# Side-chain replacements in a minibinder against a general stress protein

Target, general stress protein from Hyphomicrobiales: MTHHTDQDRVWDLIDDIKFTMLVTHDGEGDELRARPMHAHGKREEDAIYFLTDRRHHKDDEINVNDNVCLAFADNSGMRYVSVTGTATVLDDRAKVEQIWDPSNKAFWDSKDDPNIRVLRVRPSAAEFWAGAGKIVTTVKMAAAALTGTKPDLGTNRKVAL

Starting minibinder: MTFDEFMSGIYKDFDFRFKTFGEVMAFNAFVMKIASRVKNGAALPDIFTEEDLAYMERLARELPRARDEFGRFFDRFMELAARYKADQERKKKS

Modelled complex:
């Protein structure tokens, strides 16, 4: 298997699964905050996008610490992905239009709602594993994020599902 | 109601507290598993196994600061699962 093939596997899983838990640090505390969100993978942009509401507290946590993790689980094949990356909140109407989906009406009456923001995650690394096995494959996702600090979420040594 | 609309509905306005990323992965996998059973037509009493109920009890016990939010999540899950199944049954009459 080549490194390029493993990246495609991660992007395919993101595209197939769509629903994730976005994980941030709880400010200066030792707890994690996790929100279920709909992920929009754009592999040619090296980014995963989300629609979010400017009134939500996660934006404040991201402004303090922009390192985030995404938790994906495949509900039929027992495939799992964790993605480490950096998050930025954007006011980008073109991106809202591009990724707007009818299911977003659970959150906003219209894609024109002025509170809608785009959360962009640029992945730096991912881990995936399959089935009930404990073999973890680590994938470098983007060279542009090599200068970023790895998120300190306590994840790398305690993954035991 | 589509399955994606069901998923967005159960996800609305939740922000869970966890101690470790492993706990997040386990909870996320659990949610995706029970959601898959709804998608595949499981009867409401069959969505949770005895092992699933034990996990939910452990979750509430070990993460007491999030206990109420987990409870609200599973209540909403069951409410929307019932609506999703009723809607799917109406569509099968076409």

All structures and binding effects described here were computed, and experiments would be needed to confirm them.

## Step 1: F21R

F21R, in the binder's second helix, ranked about level with the starting design. Phe21 had packed against target Val23, Cys69, Ala71 and Ser82. Arginine kept only the Cys69 contact but formed a salt bridge to target Glu127, which may have offset the lost packing. The parent sequence was retained.

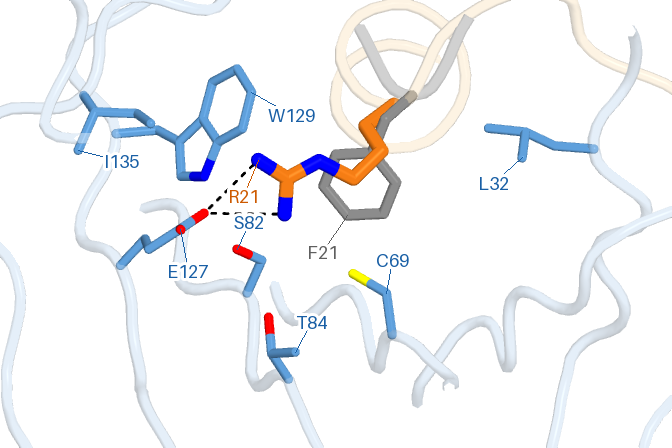
F21R near target Cys69, Ser82 and Glu127, with the old side chain in gray, the new one in orange and target residues in blue. Only one of the repeated predictions is pictured each time, with dashes for its possible hydrogen bonds; the discussion ignores those that don't recur across predictions.

## Step 2: F16I

Predicted affinity was far lower with F16I, in the binder's strand, and the replacement was discarded. Isoleucine preserved the backbone hydrogen bond to target Ala34 but lost the ring's packing against target Met21 and Pro36. A shorter, branched side chain apparently could not span this nonpolar surface.

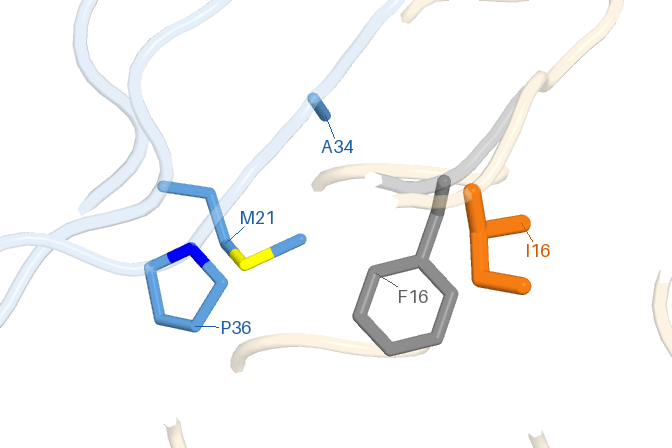
F16I beside target Met21, Ala34 and Pro36.

## Step 3: A26G

A26G left the ranking essentially unchanged and was not kept. Ala26, in the second helix, had no persistent contact with the target, and glycine only grazed target Val159, so the methyl group probably contributed little to the interface.

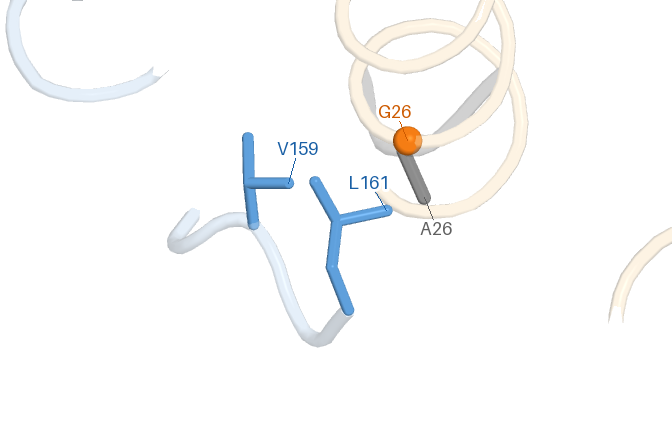
A26G with target Val159 and Leu161.

## Step 4: M32L

The second-helix replacement M32L ranked worse and was dropped. Met32 had lightly brushed target Ile17, Phe19, Ala73 and Asn75, whereas leucine settled against Ala73. Elsewhere, binder Phe21 gained packing on target Trp129, but binder Asp4, Phe16 and Ser36 lost theirs on target Phe19, Met21 and Asn75, respectively. A branched side chain may have been harder to accommodate than flexible methionine.

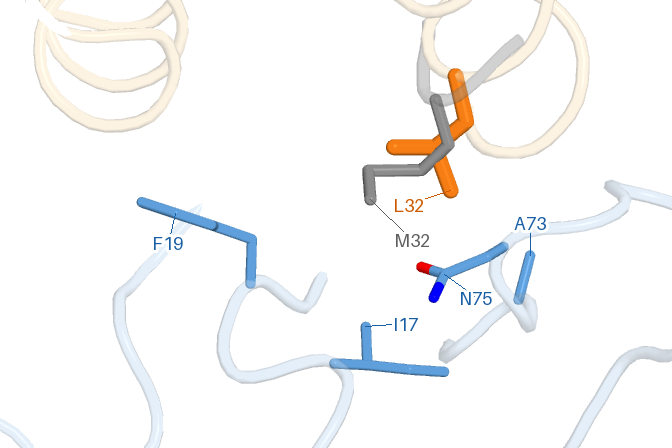
M32L among target Ile17, Phe19, Ala73 and Asn75.

## Step 5: S8N

S8N, in the first helix, ranked better and entered the parent sequence. Ser8 had packed against and hydrogen-bonded to target Ser103. Asparagine kept a hydrogen bond to that residue, added bonds to its backbone and to target His38, and packed against target Phe107. The longer reach of the amide, which can both donate and accept hydrogen bonds, plausibly accounted for the gain.

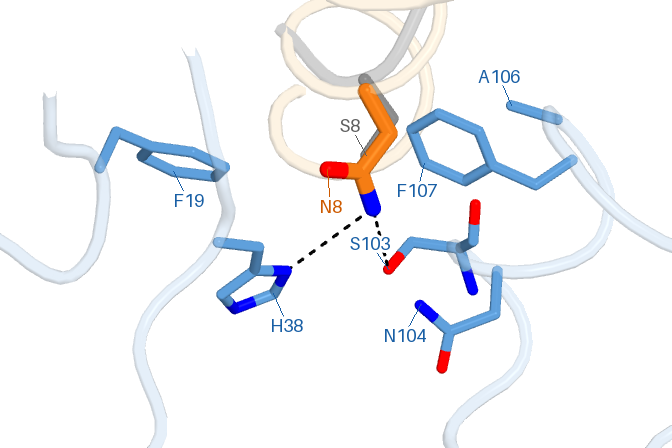
S8N near target His38, Ser103 and Phe107.

## Step 6: Y11I

With Y11I, one helical turn further along, predicted affinity was higher, and this replacement was carried forward alongside S8N. Tyr11 had rested on target Phe19, Pro36 and Met37. Isoleucine maintained that packing and extended it to target Phe107, suggesting that a compact aliphatic group fitted this hydrophobic patch better than a phenol ring. Binder Met25 also picked up target Phe72, while binder Met32 lost its packing on target Phe19.

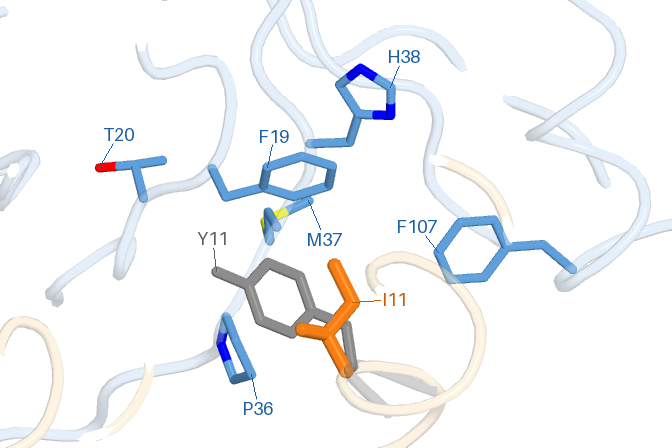
Y11I with target Phe19, Pro36, Met37 and Phe107.

## Step 7: F14E

F14E, in the loop before the binder's strand, ranked worse than the parent sequence and was set aside. Both side chains packed on target Pro36, but a charged carboxylate was probably a poorer partner for the nonpolar proline ring. Binder Arg17 also lost a salt bridge that it made to target Asp26 in the parent sequence.

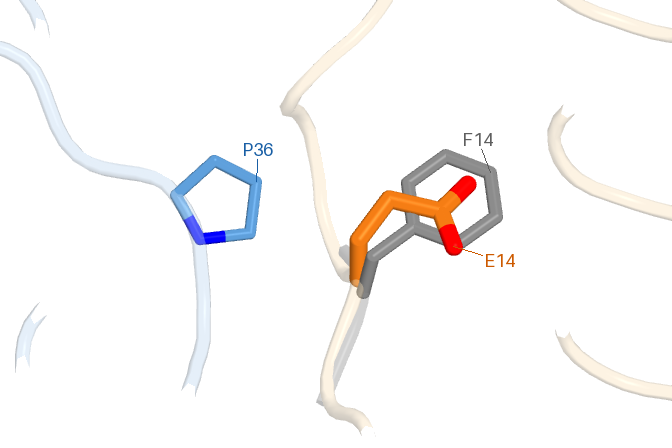
F14E next to target Pro36.

## Step 8: F21D

Predicted affinity fell sharply with F21D, which was rejected. The packing of Phe21 on target Val23, Cys69, Ala71 and Ser82 gave way to a glancing contact with target Leu32, and binder Met25 lost target Phe72 and Trp129. Unlike arginine in step 1, aspartate found no salt bridge and had no long aliphatic stem, so it probably left an uncompensated charge at a largely nonpolar site.

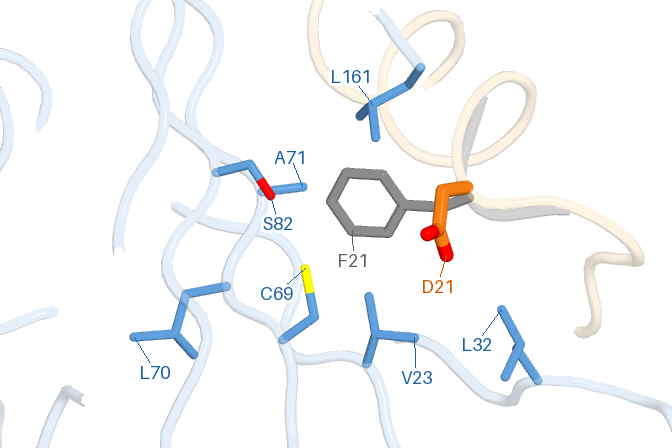
F21D near target Val23, Leu32, Cys69, Ala71 and Ser82.

## Step 9: D13I

The loop replacement D13I ranked far worse and was not adopted. Asp13 had only skimmed target His56, and isoleucine made no stable contact. Neighboring binder Phe14 lost target Pro36, although binder Ile11, Val31 and Met32 gained packing. These shifts did not explain so large a drop; aspartate may have helped to shape the loop.

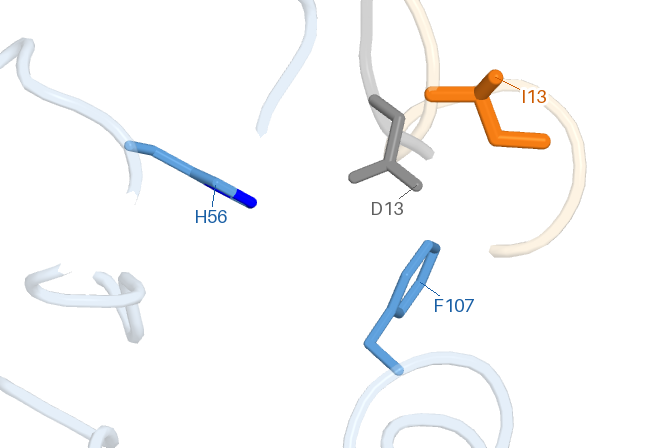
D13I with target His56 and Phe107.

## Step 10: F16A

F16A gave a far lower predicted affinity, and the parent sequence stood. The variant could not be placed reliably on the target, so its contacts could not be assessed. Alanine removed the ring that had covered target Met21 and Pro36, and together with step 2 the result pointed to Phe16 as an anchor.

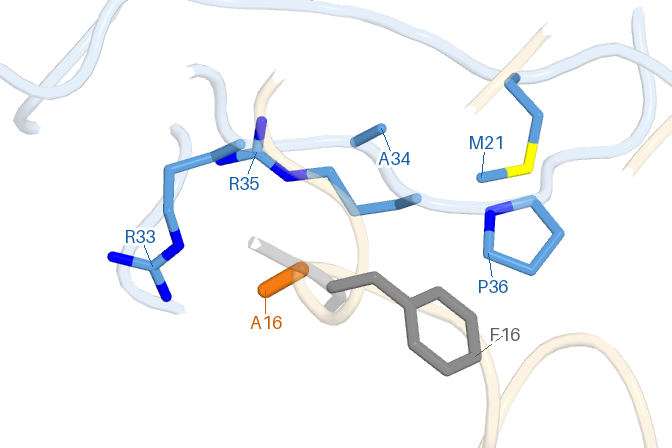
F16A, laid onto the earlier design's pose, with target Met21, Ala34 and Pro36.

## Step 11: S36G

The ranking hardly moved with S36G, in the second helix, so serine stayed. Its packing against target Asn75 dwindled to a slight touch with glycine. Meanwhile, the backbone of binder Met32 hydrogen-bonded to Asn75, and that methionine packed on target Phe19 and Ala73, possibly making up the difference.

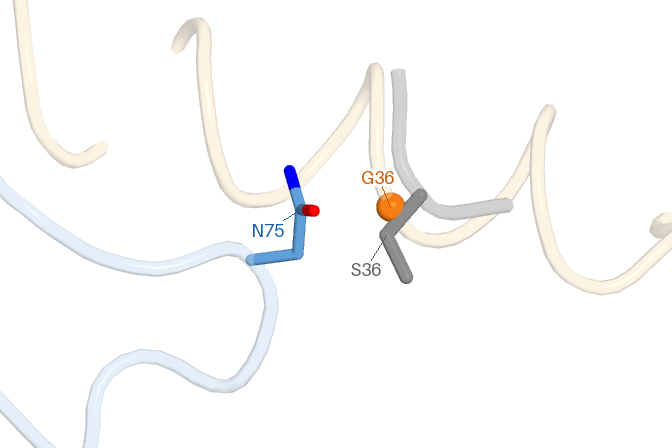
S36G beside target Asn75.

## Step 12: F27I

F27I, also in the second helix, ranked far below the parent sequence and was discarded. Phe27 had packed on target Met21, whereas isoleucine had no lasting target contact. Binder Met25 lost target Phe72 and Trp129, and binder Ser36 lost target Asn75. New packing of binder Phe18 on Met21 evidently did not compensate. The ring may have both covered the methionine and helped to position the helix.

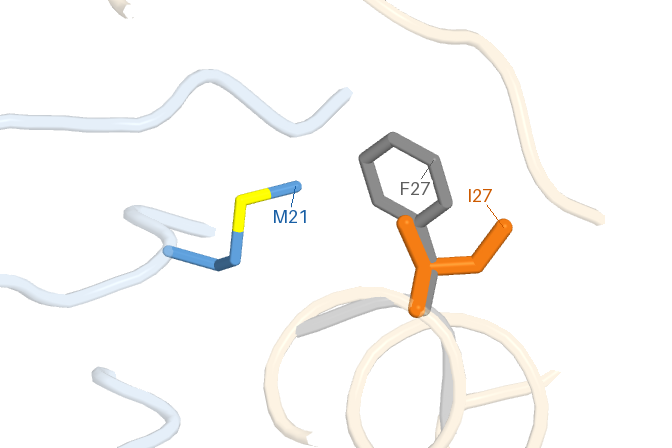
F27I next to target Met21.

## Step 13: N28A

Predicted affinity was about the same for N28A, which was not carried forward. Asn28, in the second helix, had packed on target Met21 and hydrogen-bonded to the backbone of target Ala71; alanine only brushed these residues and target Ala73. The hydrogen bond may have been worth little once the cost of stripping water from the amide was paid.

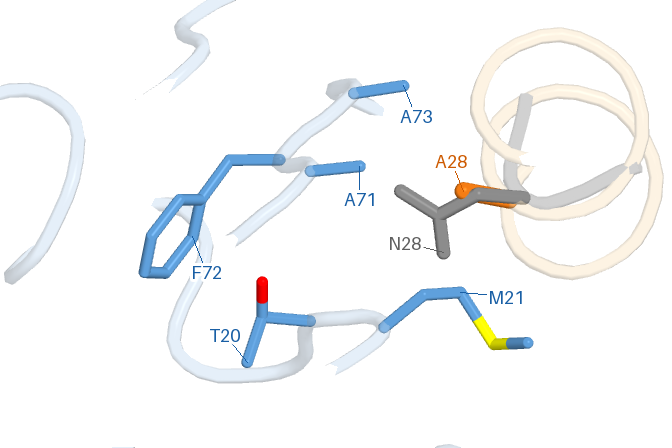
N28A near target Met21, Ala71 and Ala73.

## Step 14: R17H

In the binder's strand, R17H ranked on a par with the parent sequence, which remained unchanged. Arg17 had formed salt bridges to target Asp26 and Glu31 but lay close to the like charge of target Arg33. Histidine hydrogen-bonded to Asp26 and still packed on Arg33, while binder Arg65 gained a salt bridge to Asp26. Lost attraction may have been balanced by this new pairing and by reduced repulsion.

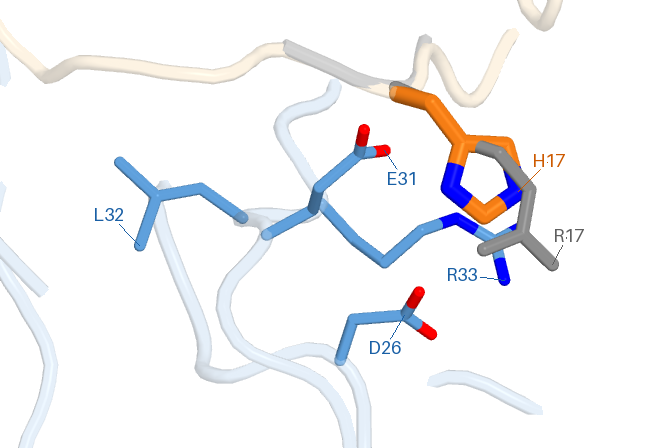
R17H with target Asp26, Glu31 and Arg33.

## Step 15: M32V

M32V lowered the predicted affinity and was not kept. Valine packed on target Phe19 in place of methionine's faint contacts with that residue and target Ile17, Ala73, Asp74 and Asn75. As with leucine in step 4, binder Ser36 lost its packing on Asn75. Unbranched methionine appeared to suit the site better, although the contacts gave no decisive reason.

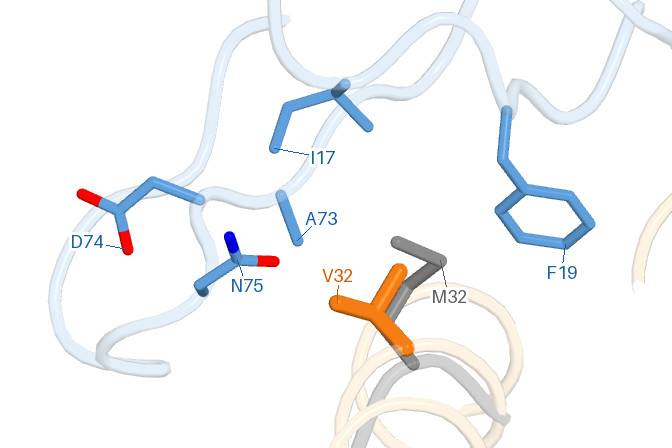
M32V among target Ile17, Phe19, Ala73, Asp74 and Asn75.

## Final design and target preferences

The best design carried S8N+Y11I, ranked better than the starting minibinder and had a confidently predicted interface.

Final sequence: MTFDEFMNGIIKDFDFRFKTFGEVMAFNAFVMKIASRVKNGAALPDIFTEEDLAYMERLARELPRARDEFGRFFDRFMELAARYKADQERKKKS

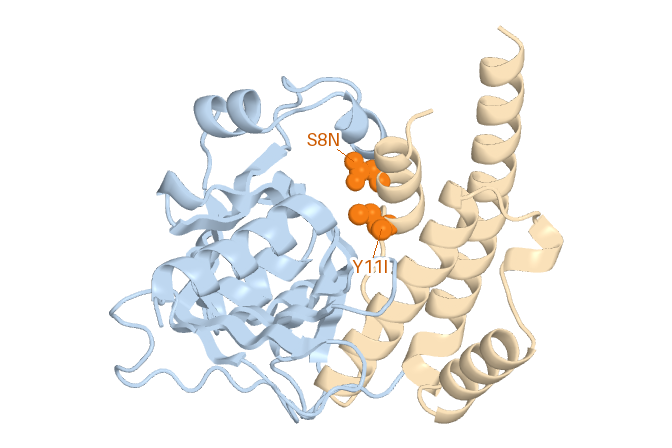
The final complex, with the target in pale blue, the binder in pale orange and the side chains that differ from the start as orange spheres.

The predictions favored an aromatic core: binder Phe16 and Phe27 against target Met21, with Phe16 and Phe14 on target Pro36. Beside it, the binder's strand made backbone hydrogen bonds to target Leu32 and Ala34. Binder position 21 accepted phenylalanine on the patch around target Val23 and Cys69, or arginine reaching target Glu127. In the first helix, the preferred side chains were an amide at position 8, bridging target His38 and Ser103, and a compact hydrophobic group at position 11, between target Phe19 and Phe107.

Binder positions 17, 26, 28 and 36 tolerated the replacements tried, without predicted benefit. The predictions argued against smaller aliphatic side chains at positions 16 and 27, acidic ones at 14 and 21, branched ones in place of Met32, and isoleucine in place of Asp13, even though these last two residues had little direct contact with the target.